# Antibody Fv mutations against a bacterial HTH HARE-type domain-containing protein

The target is a bacterial HTH HARE-type domain-containing protein.

Target sequence: MYAKTEAAYLILKDYKKPLHVREIIRIALANGMFETKGKTPELSLSASIYSENKLRTQKGESLRFCRIGKETWGLIEWGLEPIKPKVSKWVRRG

Starting Fv, numbered sequentially along each chain: VH: EVQLQESGPSLVKPSQTLSLTCSVTGDSSTFIAWSWIRKFPGNKLEYMGYIGYRDYTKYHPSLKSRISITRDTSKNQHYLQLSSVTTEDTATYYCANILLDYWGEGTLVTVSA VL: DIVLTQSPATLSVTPGDSVSLSCRASQSISDDLHWYQQKSHESPRLLIKYASTSVSGIPSRFSGSGSGTDFTLSINSVETEDFGMYFCQQDKSSPWTFGGGTKLEIK

Here is the predicted structure of the unmutated complex.
Amino acid sequence: MYAKTEAAYLILKDYKKPLHVREIIRIALANGMFETKGKTPELSLSASIYSENKLRTQKGESLRFCRIGKETWGLIEWGLEPIKPKVSKWVRRG
Amino acid sequence: EVQLQESGPSLVKPSQTLSLTCSVTGDSSTFIAWSWIRKFPGNKLEYMGYIGYRDYTKYHPSLKSRISITRDTSKNQHYLQLSSVTTEDTATYYCANILLDYWGEGTLVTVSA
Amino acid sequence: DIVLTQSPATLSVTPGDSVSLSCRASQSISDDLHWYQQKSHESPRLLIKYASTSVSGIPSRFSGSGSGTDFTLSINSVETEDFGMYFCQQDKSSPWTFGGGTKLEIK
């Protein structure tokens, strides 16, 4: 059993192509990599990936996931660029 | 890259059990869930079912009483058995991954007296 | 079971023509509709996933549209290698089902 972002990383690394969050979830559940209790597993996985990216950015660590399109993720290690943060959010409150 | 290949007898008599093997090469440790699909004469496709984690299986309801999907992870193989076949089970049988974007070459099985 | 009805059953065209293939679902399947090509003596090949999402390695002349119950696969400027069968497939609801197919053939 894996944390959601570890499952997503391993799936993408072995699949070697960008995947929609729905596809990642299908592979993960069918392969027993994690369980989901909620009705919104796509939102939960997406939130976990965004949270990891936010945490790694705050710590100055390299990111693993790059958003390629709507609900679609790939790996930075493939030479992809990370999703850029929105500028206006952090300028206001120091 | 994952490659799949079906094998087994091409001719089966009515009332016997159809048995096929799917051999997987180029696989990763992440992919343990595999599907079977068949295509009837006349180009009708039917998703038959899959085997996944802890040998969990999910079968098409119309096949549930006759179908068995099993595997041997040490050989990187998974197996389809379909019991009590009739001529209506004549089809090309494919194995595929769970997303249905990697397919085997398919094998024609004819059920005939 | 969700029934996918494809039309027309056969399209006869000359290379260079642009065509549209229809798939209609018996109930809403949102965008959980995928398109496959199958040429003679070959396995099905995924062309479009989730109604309109392109697949790596598939020529850009293939595109998809629609959501809910009405879906279209478009082929802009058909090439000789495109002749064969085209199937839609849904995975919104068990059992997963395929359409009856459209045969694309040379006129």
């Amino acid at each position: 059993m894996y944390a959601k972002t570890e499952a997503a990383y391993l799936i993408l690394k072995d699949y070697k192509k960008p995947l929609h969050v729905r596809e990642i979830i299908r592979i993960a559940l069918a392969n027993g990599m994690f369980e989901t209790k909620g009705k919104t597993p796509e939102l939960s996985l997406s939130a976990s990936i965004y949270s990891e990216n936010k945490l790694r950015t705050q710590k100055g660590e390299s990111l693993r996931f790059c958003r390629i399109g709507k609900e679609t993720w790939g790996l930075i290690e493939w030479g992809l660029e990370p999703i850029k943060p929105k500028v206006s959010k952090w300028v206001r409150r120091g | 890259e994952v490659q799949l290949q079906e094998s087994g007898p091409s001719l089966v008599k009515p009332s016997q059990t159809l048995s096929l093997t799917c051999s997987v090469t180029g696989d990763s440790s992440t992919f343990i869930a595999w599907s079977w699909i068949r295509k009837f004469p006349g180009n009708k496709l039917e998703y038959m079912g899959y085997i996944g984690y802890r040998d969990y299986t999910k079968y098409h309801p119309s096949l549930k009483s006759r179908i068995s999907i099993t595997r041997d992870t040490s050989k990187n193989q998974h197996y389809l058995q379909l019991s009590s076949v009739t001529t209506e089970d004549t089809a090309t049988y494919y194995c595929a991954n769970i997303l249905l974007d990697y397919w085997g070459e398919g094998t024609l099985v004819t059920v005939s007296a | 079971d969700i029934v996918l009805t494809q039309s027309p059953a056969t399209l006869s065209v000359t290379p260079g023509d642009s065509v549209s293939l229809s798939c209609r679902a018996s109930q809403s399947i949102s965008d959980d509709l995928h398109w496959y090509q199958q040429k003679s003596h070959e396995s099905p090949r995924l062309l479009i996933k989730y109604a309109s999402t392109s697949v790596s390695g598939i020529p850009s002349r293939f595109s998809g549209s629609g959501s809910g119950t009405d879906f279209t696969l478009s082929i802009n400027s058909v090439e000789t290698e495109d002749f064969g069968m085209y199937f839609c497939q849904q995975d919104k609801s068990s059992p997963w089902t395929f359409g009856g197919g459209t045969k694309l053939e040379i006129k």

All structures and binding effects described here are computational predictions rather than measurements.

## Round 1: heavy-chain A33E

After heavy-chain A33E, the predicted interface with the target is much less stable. The alanine, in CDR-H1, only grazes target A30 and N31, and with glutamate there the complex has no reliable pose. A longer, charged side chain may be hard to fit against this uncharged stretch of helix. The starting design remains the reference.

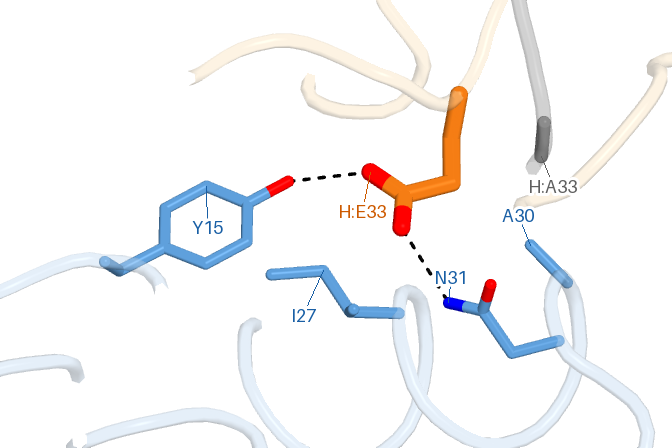
Heavy-chain A33E near target Y15, I27, A30 and N31, with the old side chain in gray, the new one in orange and target residues in blue. Throughout, dashed lines are the polar contacts of just the one model drawn; the text counts only contacts that most of the models share.

## Round 2: heavy-chain I98W

Heavy-chain I98W is computed to bind the target far more weakly. The CDR-H3 isoleucine rests against target R26, whereas the tryptophan variant cannot be placed on the target with confidence. Indole rings often stack well on arginine, but this position probably lacks room for one. I98 stays.

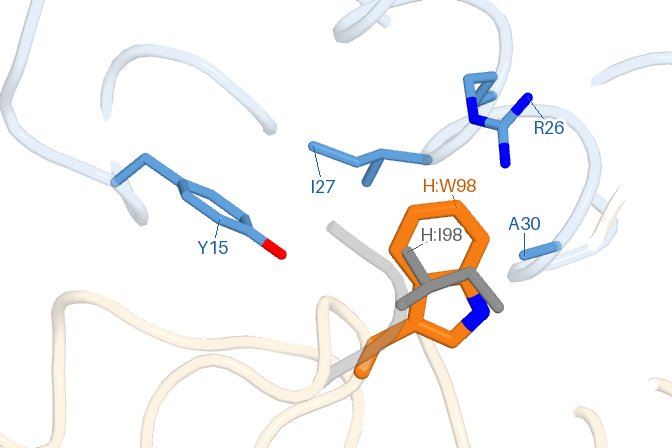
Heavy-chain I98W with target Y15, R26, I27 and A30.

## Round 3: heavy-chain I32F and R54N

The predicted binding outcome for heavy-chain I32F with R54N is a gain over the reference. In CDR-H1, I32 only brushes target N31, while F32 lies against target D14, I27, N31 and M33. The ring plausibly covers partly nonpolar surface that isoleucine leaves unused. Position 54, in CDR-H2, makes no consistent contact as either residue.

The neighbors adjust too. Heavy-chain Y50 gains packing on target A30. Heavy-chain Y53 trades its backbone hydrogen bond with target A30 for one to N31 and leaves G32, and heavy-chain S28 comes away from target D14. The contacts point toward F32, but neither mutation is tested alone. Both enter the reference.

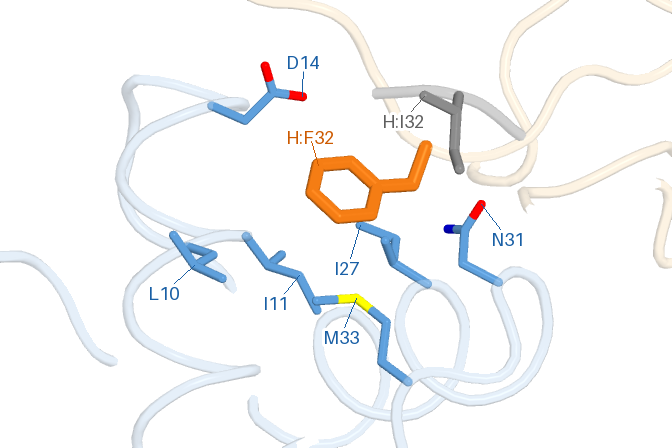
Heavy-chain I32F with target L10, I11, D14, I27, N31 and M33, the old binder overlaid on the new pose.

## Round 4: heavy-chain Y56R

In terms of predicted binding, heavy-chain Y56R makes the Fv superior to the reference. The CDR-H2 tyrosine sits against target A30. Arginine instead hydrogen-bonds to the backbone of target L29 and packs against G32. Backbone carbonyls near the end of a helix are often free to accept hydrogen bonds, which may be why a long, positively charged donor suits this spot. R56 is carried forward.

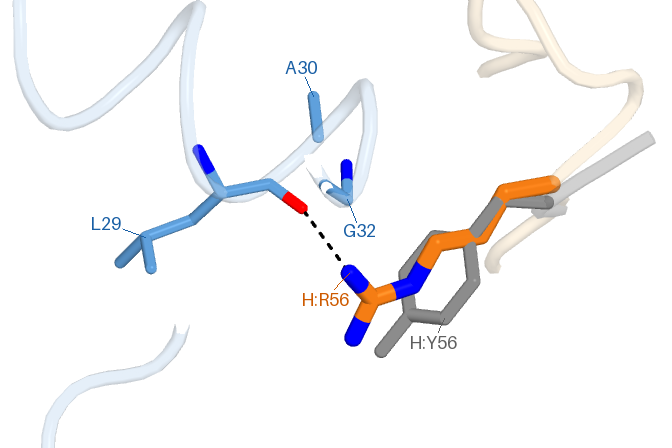
Heavy-chain Y56R with target L29, A30 and G32.

## Round 5: heavy-chain S29Y and light-chain D32E

With heavy-chain S29Y and light-chain D32E, the modelled interface is more stable. In CDR-L1, D32 forms a salt bridge with target R22, while E32, one carbon longer, pairs with target R26. Light-chain D31 still holds R22, so the two acids now serve separate arginines, which may be a better use of their charge.

Heavy-chain position 29, in CDR-H1, only skims target D14 as either serine or tyrosine, although the adjacent S28 gains a hydrogen bond to D14. Heavy-chain L99 loses its packing on target R26, and light-chain Y50 loses target H20. Either mutation could account for the gain, and both join the reference.

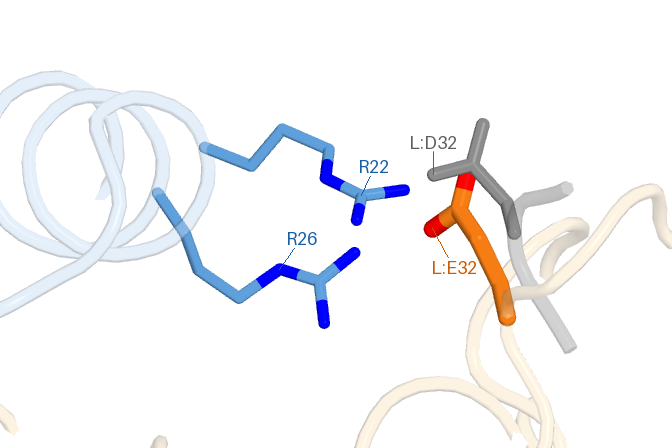
Light-chain D32E with target R22 and R26.

## Round 6: heavy-chain G52R and Y53F

For heavy-chain G52R with Y53F, both in CDR-H2, the computation gives weaker binding. G52 lies only marginally against target A30 and N31, and R52 packs against A30. F53 still rests on target N31 and adds G32, but its backbone hydrogen bond moves from N31 to A30.

Heavy-chain Y50 loses target A30, heavy-chain N54 loses its bond to the backbone of target N31, and heavy-chain F32 leaves target D14. New contacts elsewhere, including a hydrogen bond from heavy-chain D101 to target Y15, do not appear to compensate. A large side chain in place of glycine may push the loop out of position, though the pairing leaves that unproven. Neither mutation is kept.

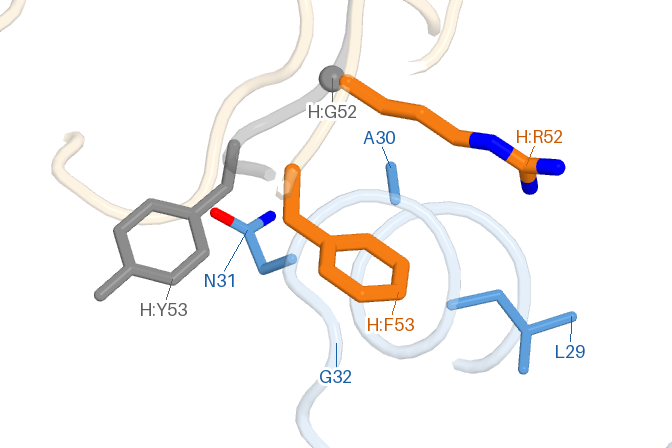
Heavy-chain Y53F and G52R with target L29, A30, N31 and G32, the old binder overlaid on the new pose.

## Round 7: heavy-chain F31Y and light-chain Y50K

Against the reference, heavy-chain F31Y with light-chain Y50K is predicted to be a large loss. In the reference, F31 in CDR-H1 packs against target L10, D14 and M33, and makes backbone hydrogen bonds to D14 and N31. Y50 in CDR-L2 lies across target R22 and E23.

The variant binds in a different modelled pose, with Y31 against target A30 and K50 in a salt bridge with target E35. An added hydroxyl may be unwelcome beside leucine and methionine, and lysine gives up a flat packing surface while bringing positive charge near target R22. Either could dislodge the Fv, so both aromatic residues stay as they are.

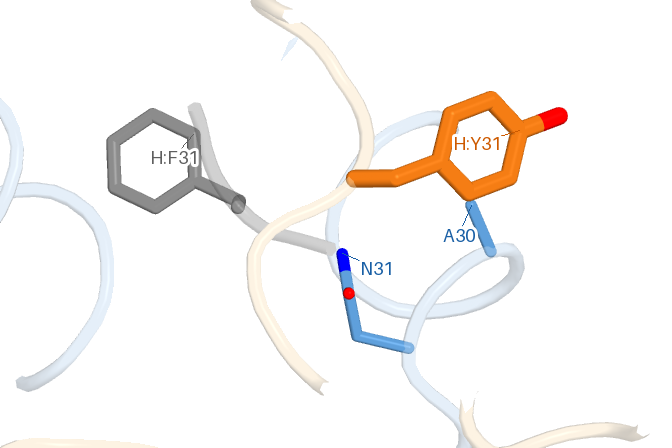
Heavy-chain F31Y with target A30 and N31, the old binder overlaid on the new pose.

## Round 8: heavy-chain S28F and R56Y

Heavy-chain S28F with R56Y presumably leaves the Fv inferior to the reference in predicted binding. S28 hydrogen-bonds to target D14, while phenylalanine has no hydroxyl to offer and finds no lasting contact. R56 has only a light touch on target A30 and G32 in this reference, and the restored tyrosine packs against G32. Heavy-chain F32 also loses target D14, while heavy-chain L99 regains target R26.

The result agrees with round 4 in favoring arginine at 56, but the lost contacts with D14 may matter as well. The reference is unchanged.

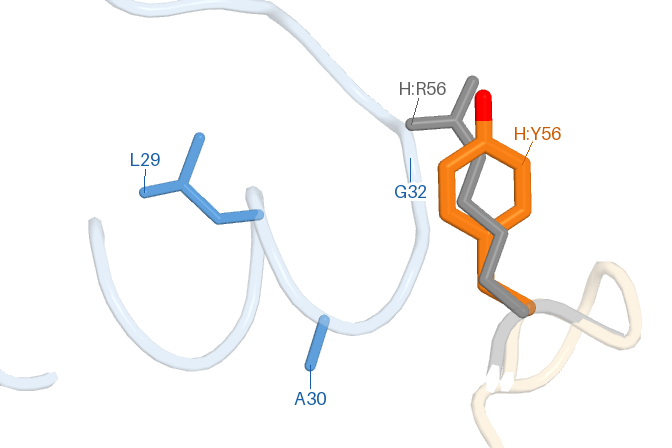
Heavy-chain R56Y with target L29, A30 and G32.

## Round 9: light-chain D31Q and W96Q

The predicted interface is less stable after light-chain D31Q and W96Q. D31 in CDR-L1 forms a salt bridge with target R22, and W96 in CDR-L3 lies against target R26. Neither glutamine holds a regular contact. Light-chain E32 picks up R22 and light-chain Y50 regains target H20, apparently without making up the difference. The arginines seem better served by charge and aromatic surface than by neutral amides, although the two costs cannot be separated. Both mutations are dropped.

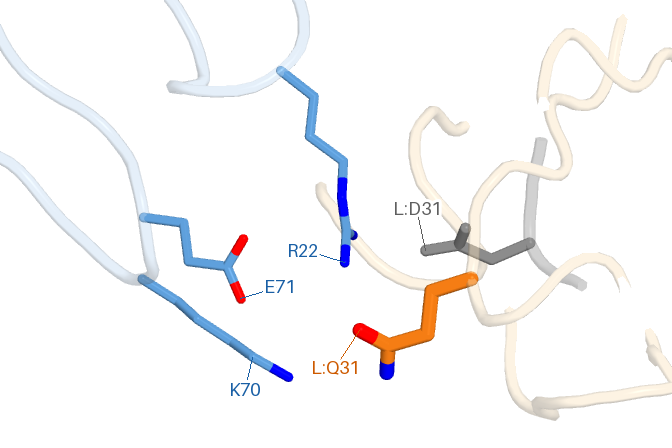
Light-chain D31Q with target R22, K70 and E71.

## Round 10: heavy-chain Y29I

Heavy-chain Y29I is computed to weaken binding. Both side chains make only a glancing contact with target D14, so direct contacts do not explain the result. Farther off, heavy-chain N54 loses its hydrogen bond to the backbone of target N31, and heavy-chain R56 gains a salt bridge with target E35. Tyrosine may help by shaping CDR-H1 and its surroundings, and it is retained.

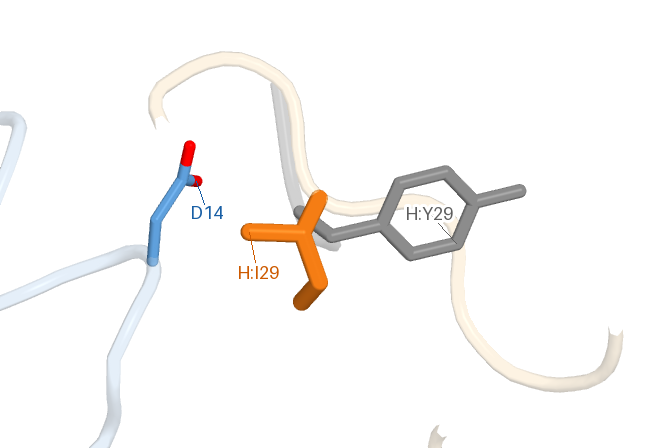
Heavy-chain Y29I with target D14.

## Round 11: heavy-chain Y53F and Y102N

Compared with the reference, the predicted outcome for heavy-chain Y53F with Y102N is a wash. F53 keeps both the packing and the backbone hydrogen bond that tyrosine makes with target N31, so the hydroxyl looks dispensable. In CDR-H3, Y102 only just reaches target Y15 and K17, leaving little to lose when asparagine falls out of contact. This tolerance of F53 makes G52R the likelier cause of the loss in round 6. The reference keeps both tyrosines.

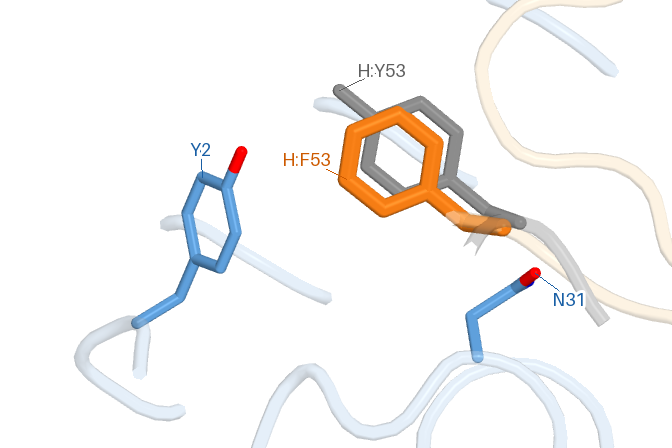
Heavy-chain Y53F with target Y2 and N31.

## Round 12: heavy-chain N97V

In predicted binding, heavy-chain N97V puts the Fv on par with the reference. The asparagine in CDR-H3 scarcely meets target Y15, whereas valine packs against it. However, heavy-chain S28 loses its hydrogen bond to target D14, and the two changes may offset each other. N97 stays.

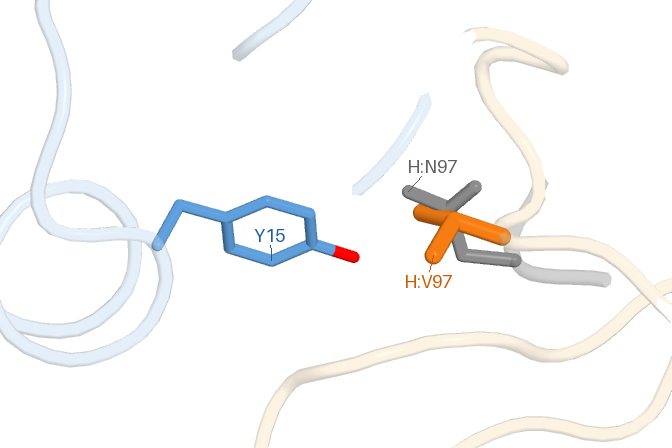
Heavy-chain N97V with target Y15.

## Round 13: heavy-chain L99I

After heavy-chain L99I, the modelled interface is about as stable as before. This CDR-H3 leucine rests on target E23 and I27, and isoleucine keeps both while adding Y15. Heavy-chain I98 also gains target I27, and light-chain Y50 gains target H20. The extra contacts bring no evident benefit, which suggests that either isomer fills the space adequately. L99 is retained.

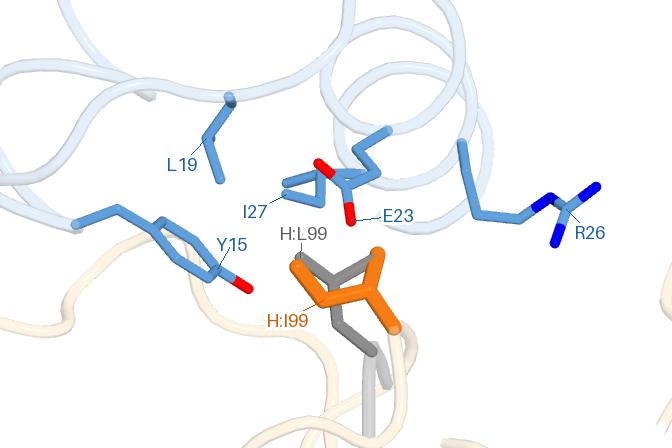
Heavy-chain L99I with target Y15, L19, E23, R26 and I27.

## Round 14: heavy-chain G52F and L99V

Heavy-chain G52F with L99V is computed to bind far more weakly. In the reference, G52 is just within reach of target A30 and N31, and L99 packs against target E23 and I27. The variant has no dependable pose. As in round 6, bulk at 52 may crowd CDR-H2 against the target helix, but the shorter valine could also leave a gap at 99. Neither mutation is adopted.

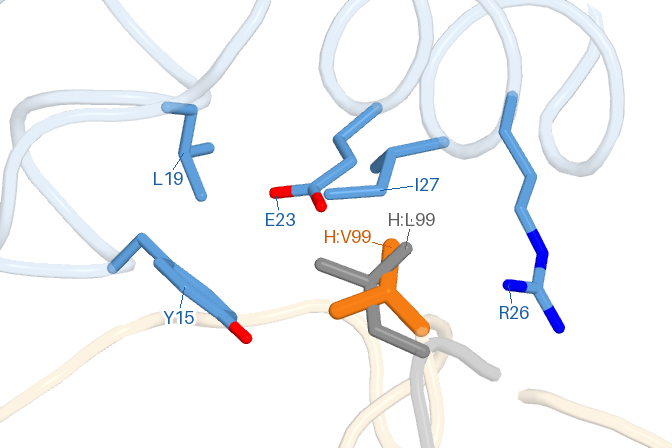
Heavy-chain L99V with target Y15, L19, E23, R26 and I27.

## Round 15: heavy-chain Y29D and Y53D

Relative to the reference, heavy-chain Y29D with Y53D gives a large predicted loss. The direct contacts hardly change: D29 still grazes target D14, and D53 keeps the packing and backbone hydrogen bond with target N31. However, heavy-chain S28 and T30 lose their hydrogen bonds to target D14, and heavy-chain F32 no longer packs against it. CDR-H3 meanwhile gains contacts with target Y15 and R26.

An acid at 29 may repel target D14 or, like isoleucine, fail to support the loop as tyrosine seems to. Losing the ring at 53 may also contribute. Both mutations are discarded.

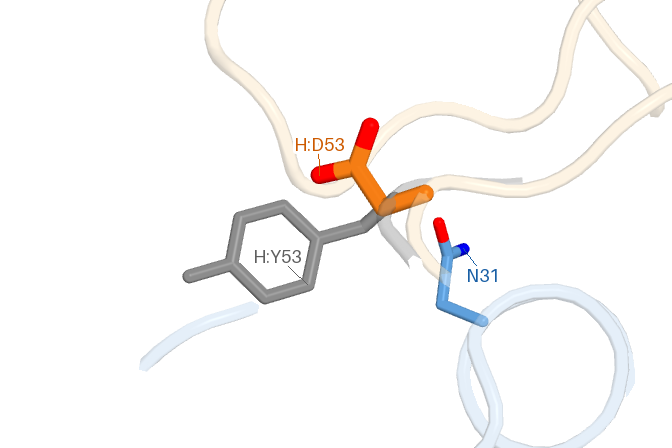
Heavy-chain Y53D with target N31.

## The best design and what this target wants

The best design is the reference established in round 5. It carries heavy-chain S29Y, I32F, R54N and Y56R with light-chain D32E. Its predicted binding is far better than that of the starting Fv, and its interface is modelled with confidence.

Best design: VH: EVQLQESGPSLVKPSQTLSLTCSVTGDSYTFFAWSWIRKFPGNKLEYMGYIGYNDRTKYHPSLKSRISITRDTSKNQHYLQLSSVTTEDTATYYCANILLDYWGEGTLVTVSA VL: DIVLTQSPATLSVTPGDSVSLSCRASQSISDELHWYQQKSHESPRLLIKYASTSVSGIPSRFSGSGSGTDFTLSINSVETEDFGMYFCQQDKSSPWTFGGGTKLEIK

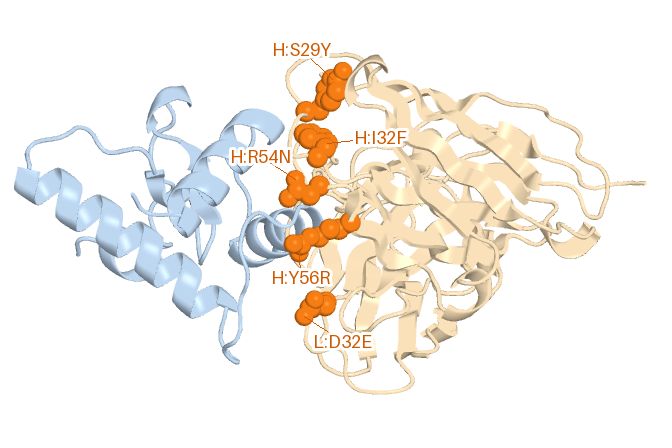
The whole final complex, with the target in pale blue, the binder in pale orange and side chains that differ from the start as orange spheres.

Around target L10, D14, Y15 and M33, the predictions favor an aromatic CDR-H1. Heavy-chain F31 covers target L10, D14 and M33, and F32 settles on D14 and Y15, while heavy-chain S28 and the backbones of T30 and F31 hydrogen-bond to D14. Tyrosine is preferred to isoleucine at heavy-chain 29 despite its slight contact.

From target L29 to G32, they favor close packing and hydrogen bonds that involve the backbone. Heavy-chain Y50 covers target A30, while Y53 and N54 engage N31. Phenylalanine appears to serve at 53, and arginine outperforms tyrosine at 56, although its bond to target L29 does not persist in the best design.

At target R22, E23, R26 and I27, they favor matched charges alongside nonpolar packing. Light-chain D31 pairs with R22, E32 and D91 with R26, and K49 with E23, while light-chain Y50 and W96 supply aromatic surfaces. Heavy-chain I98 and a leucine or isoleucine at 99 provide medium-sized aliphatic side chains, and nearby heavy-chain D101 pairs with target K17. Heavy-chain 97 and 102 tolerate the substitutions tried.

The predictions most clearly disfavor heavy-chain A33E, I98W and Y29I, each tested alone. On the less certain evidence of paired mutations, they also argue against bulk at heavy-chain 52, acids at heavy-chain 29 and 53, and replacing heavy-chain S28 or F31 or light-chain D31, Y50 or W96.